The target is the BetI-type transcriptional repressor C-terminal domain-containing protein from Auritidibacter.

Target sequence: MHHCSQLAAQSQARSLAITDPVQALRSLTRTQLPTTERTRLEWATWVQFWSAAPAFPDAKEVNATAYQRWLDTVTTLIQTGQDQHVLVDTPVDALRDVFAALIDGLGIRVITGGLDADRAVTLADQLILGHMVSETYHHHHTTTGYSSL

Starting binder: PFFLFLADFIFVFDSDDSDDPNDPPLPEEADKFYRKADELYDRLLEALFEFANDDDMSEDERRELMREIIELLEELQEHADEYEEFVREDRR

Predicted starting complex, target first:
């Protein structure tokens, strides 16, 4: 069942990244934050690996390479939104670094008991909707009464 | 986190696919890639969990398990590269 659910979610994410990059970013935060028992375990396990990796030079290198692939993926998604003029013109590397750092920080706070997962999702949405979307996006979505949360 | 890496390469697509607006699903080929990725990730997570939680492990056992973790991470990254190449060639 995990395999089938993963395939369905990934197919939907591919389509959304093209048709609505803003919602794709929001969906990305929901899948990447520790919002379930399983993802909380995965996050805790990864944090323990990160604490041990500096003692193993090869582990440090391979972890940096894997993290760069994550950063490149976020870059592509942000660039897609900038090409569609729904994200701000801020250099893509800056938006990527802030977004990735926020996810990492929020995840750590959730698994250490300092933040509810629902609030972490809300904070990630506030970065996206409050600081990353363009004036064009705000204008296009004004019929529903935009409010900063 | 590592599961972010796996999900993200599949999540982000080349947006210049204008000559094929409704690609049909690739269930067999995509299923093979996802099954392999899922198997590798499960093995990785088991190794990471053991590394983090087995207090009785000798130094040699810890180094060997770390080597396995590194190899699994490298395999997952090679697998992601193969999938990205498959997707590019399929768009031809």
């Amino acid at each position: 069942m995990h395999h089938c659910s993963q395939l369905a979610a990934q197919s939907q994410a591919r389509s959304l990244a093209i048709t609505d990059p803003v919602q794709a970013l929001r969906s990305l935060t929901r899948t990447q934050l520790p919002t379930t028992e399983r993802t909380r375990l995965e996050w805790a396990t990864w944090v323990q690996f990160w604490s041990a990796a500096p003692a193993f030079p090869d582990a440090k290198e391979v972890n940096a390479t894997a993290y760069q692939r994550w950063l490149d993926t976020v870059t592509t998604l942000i660039q897609t939104g900038q090409d569609q003029h729904v994200l701000v013109d801020t250099p893509v590397d800056a938006l990527r670094d802030v977004f990735a750092a926020l996810i990492d920080g929020l995840g750590i706070r959730v698994i250490t008991g300092g933040l509810d997962a629902d609030r972490a999702v809300t904070l990630a949405d506030q970065l996206i909707l409050g600081h990353m979307v363009s004036e064009t996006y705000h204008h296009h979505h004004t019929t529903t009464g935009y409010s900063s949360l | 986190p590592f599961f972010l890496f796996l999900a993200d390469f599949i999540f982000v697509f080349d947006s210049d696919d204008s000559d094929d607006p409704n690609d049909p699903p690739l269930p067999e080929e995509a299923d093979k890639f996802y099954r392999k990725a899922d198997e590798l990730y499960d093995r990785l997570l088991e190794a990471l969990f053991e590394f983090a939680n087995d207090d009785d492990m000798s130094e040699d056992e810890r180094r060997e398990l770390m080597r396995e973790i590194i190899e699994l991470l490298e395999e997952l990254q090679e697998h992601a590269d193969e999938y990205e190449e498959f997707v590019r060639e399929d768009r031809r």

All structures here were predicted, and every effect on binding was computed from their interfaces rather than measured.

The first variant, P1V+Y41W+M66R, scored far below the starting design, which remained the incumbent. Binder P1, at the tip of the N-terminal loop, had rested against target W43 and W46. Y41 in the first helix had met target E42, and M66 in the second had lain among target F49, F56 and A59. The variant could not be placed on the target with confidence. Putting a charged arginine into that nonpolar patch is a plausible cause, but the three replacements were not tested separately.

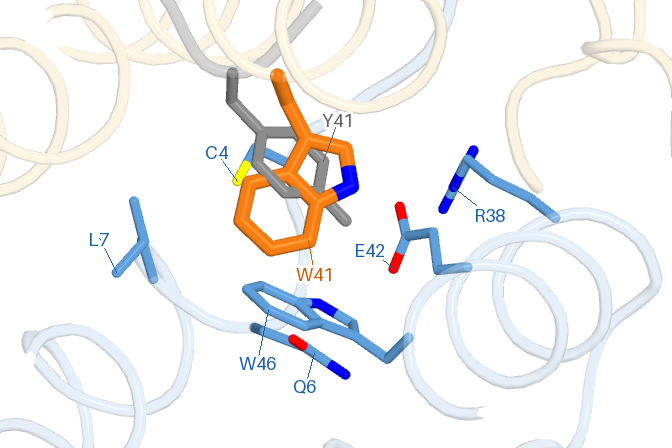
Y41W near target R38, E42 and W46, with the old side chain in gray, the new one in orange and target residues in blue. Throughout, dashed lines are the polar contacts of just the one model drawn; a bond that most other predictions lack is treated as absent in the text.

F13Q was predicted to be neutral and was not kept. The loop phenylalanine had only grazed target T76, and glutamine did little more, brushing T76 and T80. The binder moved, and its Y41 traded target E42 for H3. With so little contact at position 13, there was probably little to lose by making it polar.

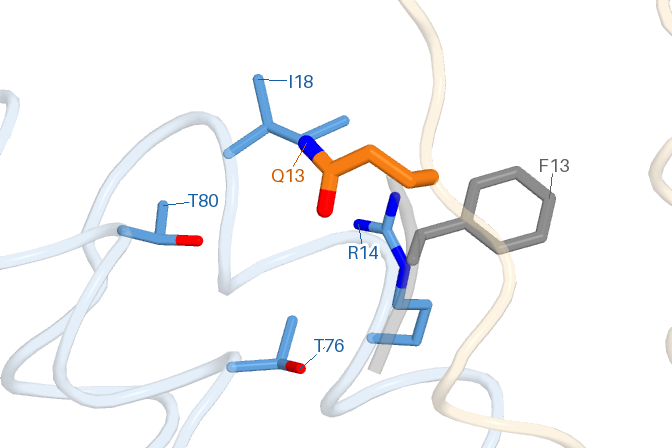
F13Q with target R14, I18, T76 and T80.

P1M+L4I+F13E also scored level with the incumbent and was set aside. Methionine at binder position 1 kept target W43 and exchanged W46 for W50. Position 4 gave up a backbone hydrogen bond to target Q32 and settled against Y67 and W70, while E13 found no lasting partner. As the binder repositioned, its F5 reached target A66 and its D38 hydrogen-bonded to the backbone of target C4, but its D42 lost a salt bridge to target R38. The gains and losses may have cancelled.

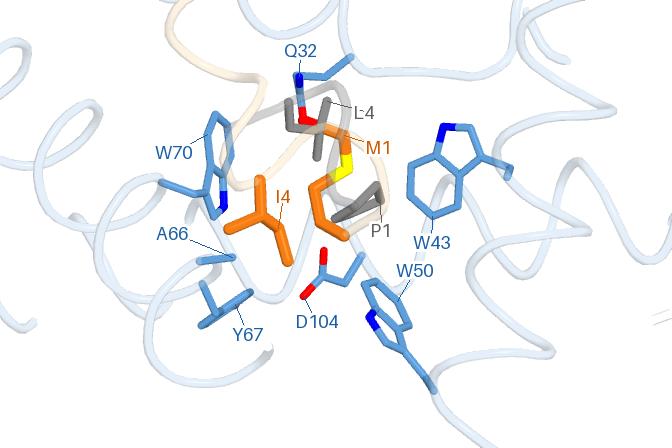
P1M and L4I among target Q32, W43, W50, Y67 and W70.

With F11Y, the modelled interaction was essentially unchanged, so the incumbent stayed. The added hydroxyl came with a move of this loop residue from target A13 to R14 and T73. Meanwhile the binder's first helix lost its contacts with target R38, E42 and T45, which may have offset any benefit.

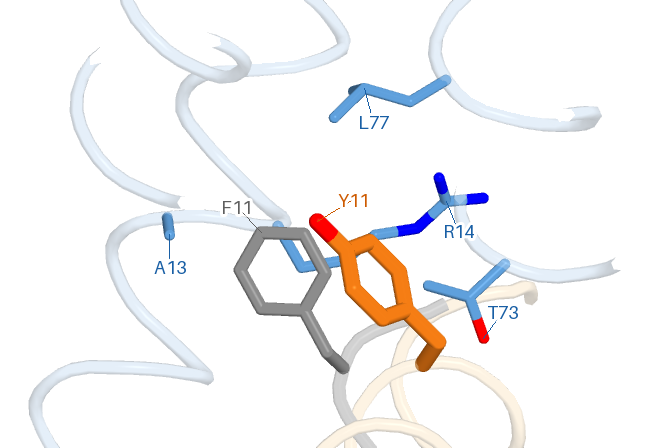
F11Y near target A13, R14 and T73, with the old binder overlaid on the new pose.

D81R was predicted to be tolerated, though it earned no place in the design. The aspartate in the second helix had formed a salt bridge with target R69, and the arginine made no persistent contact. Reversing the charge might have been expected to hurt. That it did not suggests this pairing contributed little, as is common for salt bridges exposed to water.

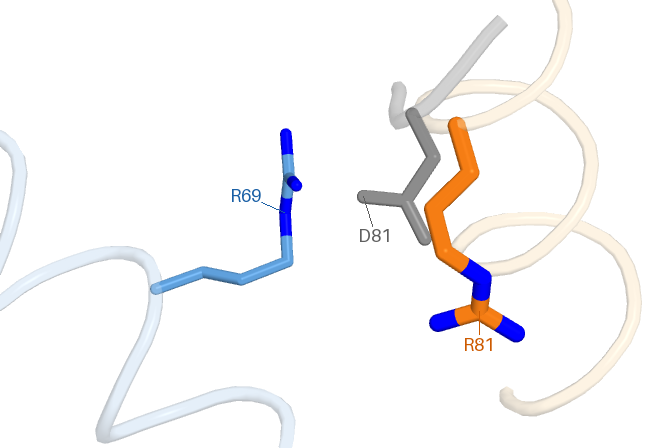
D81R and target R69.

L73M scored above the starting design and became the incumbent. Leucine in the binder's second helix had touched target W46 and V62. Methionine kept both and also reached target F49. Its longer, unbranched side chain can bend into spaces that leucine cannot, and sulfur sits comfortably against aromatic rings. Since this replacement came alone, better filling of that hydrophobic patch is the likeliest explanation.

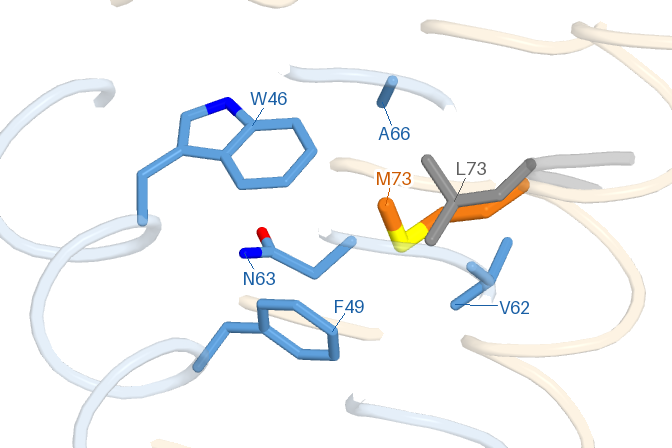
L73M with target W46, F49 and V62.

The modelled interaction got stronger with F2L+F3P, and both replacements were carried forward. In the incumbent's structure, binder F2 had only skimmed target Q32 and W50, and F3 had no consistent contact. Now L2 nestled against target E42, W43 and W46 and made a backbone hydrogen bond to Q32, while P3 lay against W46. In the new pose, binder P1 also reached target W70 and D104 and binder L4 reached target T73, although binder Y34 lost a hydrogen bond to target R14. A smaller side chain followed by a backbone-stiffening proline may have helped seat the loop, but the credit belongs to the pair.

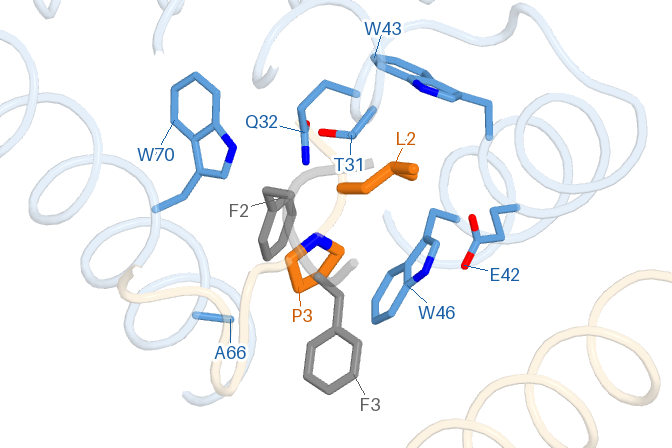
F2L and F3P with target Q32, E42, W43 and W46.

F9L+E84R was predicted to be neutral and went no further. Binder F9 had leaned on target R14 and binder E84 had formed a salt bridge with target R69, and neither new residue held a contact. The loop seemed to compensate: after the binder moved, its D8 paired with target R69, and its F5 and I10 met target W46 and A13.

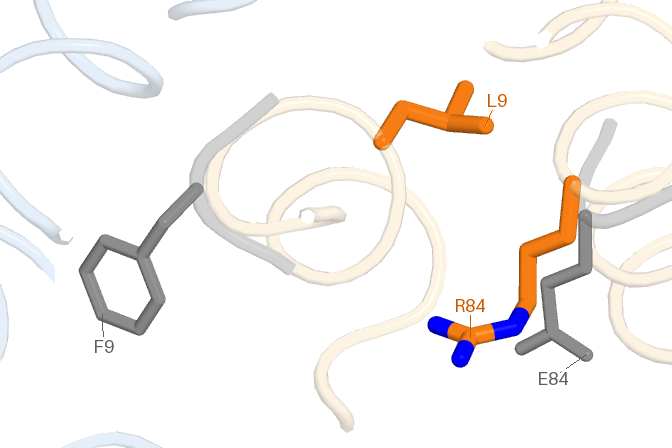
F9L and E84R, with the old binder overlaid on the new pose and no target residue close enough to draw.

The gentler E84D likewise scored about the same as the incumbent, which stood. Aspartate is one carbon shorter than glutamate, but it kept the salt bridge to target R69 as the binder adjusted its position. The same charge apparently did the same job.

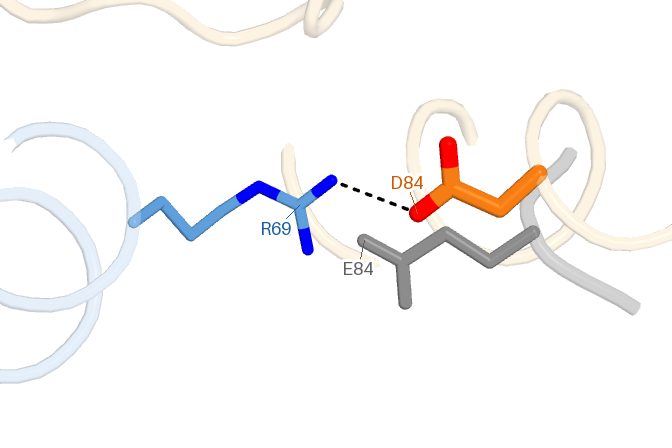
E84D and target R69.

Y41M+E84N was predicted to be deleterious and was dropped. Binder Y41 had lain against target E42 and hydrogen-bonded to both E42 and W46. Methionine, lacking the ring and hydroxyl, touched target H3 instead, and N84 hardly reached target R69. The binder's first helix also lost contact with target R38 and T45, despite new loop contacts elsewhere. Because even a charge reversal at position 84 had been tolerated in an earlier variant, losing the tyrosine is the more likely cause, though it was not isolated.

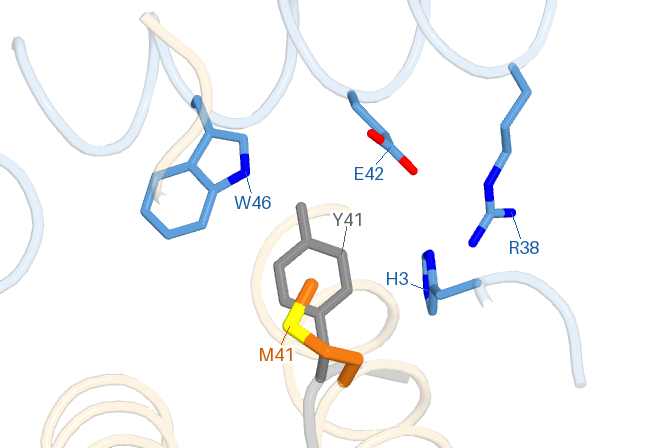
Y41M with target H3, R38, E42 and W46.

L2M+D42W+L44Y scored far below the incumbent and was discarded. Binder position 2 left its site at target Q32, E42, W43 and W46, making a backbone hydrogen bond to D104 instead. Tryptophan at binder position 42 still touched target R38 but could not form a salt bridge, and Y44 lost the contact leucine had made with target W46. The rearrangement also broke the hydrogen bond from binder Y41 to that tryptophan. Earlier variants had lost the R38 bridge without penalty, so the disruption around target W46 looks more important, though no single replacement can be blamed.

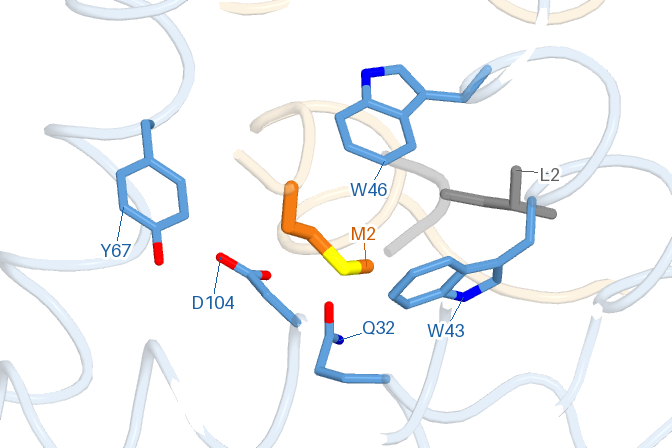
L2M with target Q32, W43, W46 and D104, the old binder overlaid on the new pose.

F49L+I70V+Q77I was predicted to be advantageous and took over as the incumbent. In the first helix, L49 kept the phenylalanine's contact with target L41 and added T45. In the second, the smaller V70 covered the same target residues as isoleucine: D58, A59 and V62. Position 77 gave up a hydrogen bond to the backbone of target V62, but isoleucine held on to T65 and added R69, whose long hydrocarbon stem can accept nonpolar packing. These compact aliphatic side chains may have let the helices fit more snugly, although their individual shares are unknown.

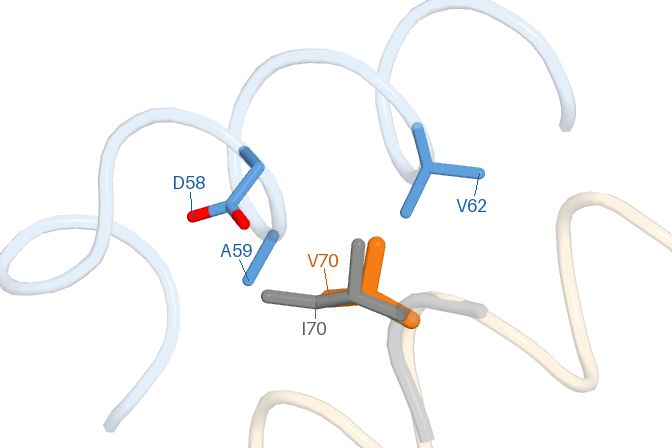
I70V with target D58, A59 and V62.

F13A+A52V neither strengthened nor weakened the modelled interaction appreciably, and it was not adopted. Binder position 13 had no regular partner before or after, consistent with the earlier tolerance there. Valine at binder position 52 met target Q48 just as alanine had, so its extra bulk brought no new partner.

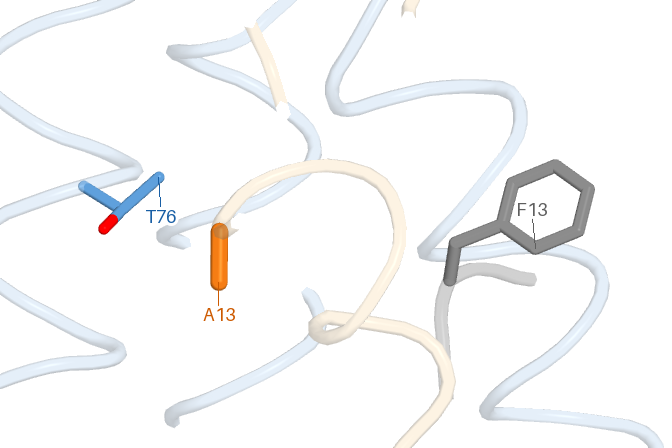
F13A near target T76, with the old binder overlaid on the new pose.

A52I scored on a par with the incumbent and was also passed over. The larger side chain reached target T45 as well as Q48, while elsewhere binder L4 regained target T73 and binder Y34 lost target Q10. This spot on the first helix seemed to have room for branched residues without rewarding them.

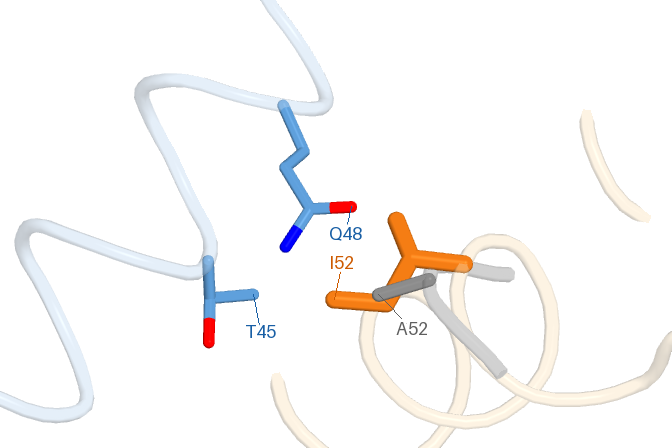
A52I with target T45 and Q48.

L2I+D16A was predicted to be tolerated, leaving the incumbent in place. Isoleucine reproduced leucine's contacts with target E42, W43 and W46, along with the backbone hydrogen bond to Q32, suggesting that either isomer fits. Binder position 16 went from no lasting contact to a faint brush with target H2.

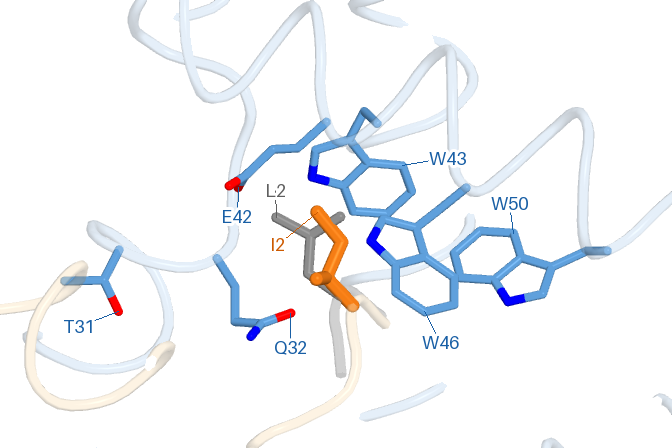
L2I with target Q32, E42, W43 and W46.

For F5V+Y83F the prediction was again neutral, and neither replacement was kept. Shrinking binder F5 removed its contact with target W46 and left only a glancing one with Q32. Position 83 in the second helix stayed out of contact with or without its hydroxyl. Binder L4 slid from target W70 to A66, and binder I77 also picked up A66, so the rearranged interface may have absorbed the loss.

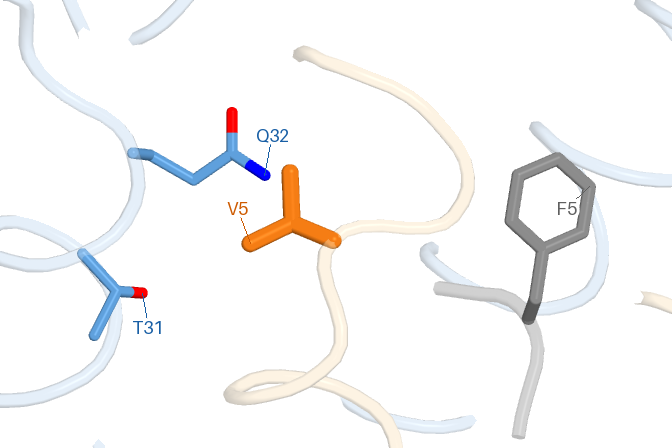
F5V near target T31 and Q32, with the old binder overlaid on the new pose.

R91Y scored no better or worse than the incumbent and was left out. Neither arginine nor tyrosine, near the binder's C-terminus, engaged the target consistently. The loop made new contacts with target T73 and I18, but these had no clear link to the replacement.

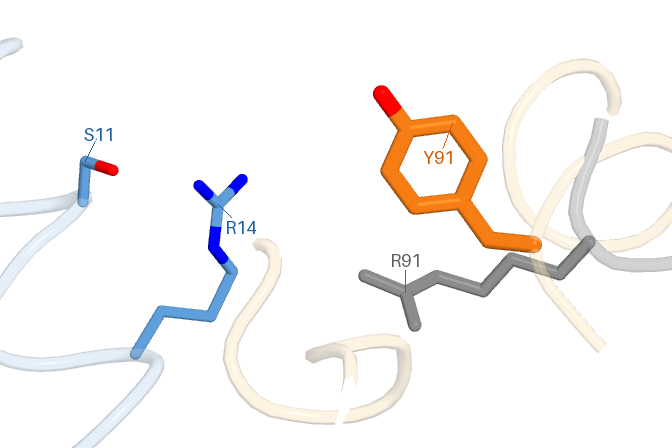
R91Y with target S11 and R14.

The best design overall therefore carried F2L+F3P+F49L+I70V+L73M+Q77I. It scored far above the start, and its interface was predicted with confidence.

Final binder: PLPLFLADFIFVFDSDDSDDPNDPPLPEEADKFYRKADELYDRLLEALLEFANDDDMSEDERRELMREIVELMEELIEHADEYEEFVREDRR

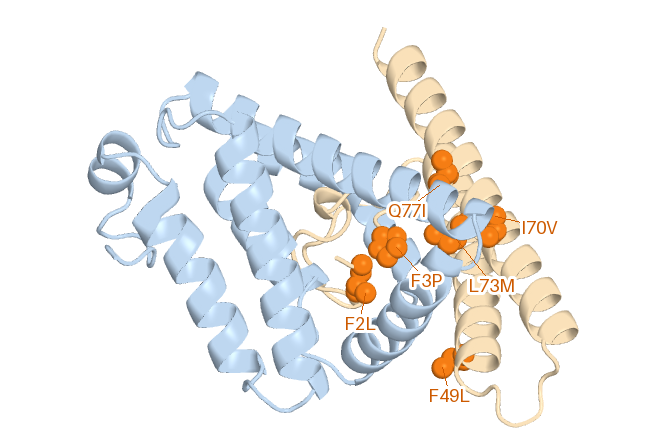
The final complex, with the target in pale blue, the binder in pale orange and the side chains that differ from the start as orange spheres.

The predictions favored a binder that surrounded target W46 and F49 with well-fitted nonpolar side chains. Binder L44, L48, M66, I69 and M73 supplied that surface from the helices, with methionine at 73 the one gain traced to a single replacement. The loop closed in with leucine or isoleucine at 2, whose backbone bonded to target Q32, and proline at 3. Aliphatic residues at binder positions 49, 70 and 77 were favored as a group, covering the target around T45, V62 and T65. Among polar contacts, the hydrogen bonds from binder Y41 to target E42 and W46 looked most worth preserving.

The models were largely indifferent to the salt bridges with target R69, to extra bulk at binder position 52, and to the replacements at 13, 16, 83 and 91. They disfavored variants that replaced Y41, put a charge at 66, or combined methionine at 2 with large aromatics at 42 and 44. Each of those warnings came from a combination of replacements, so the safest reading is to avoid disturbing the packing and hydrogen bonds around target W46 and F49.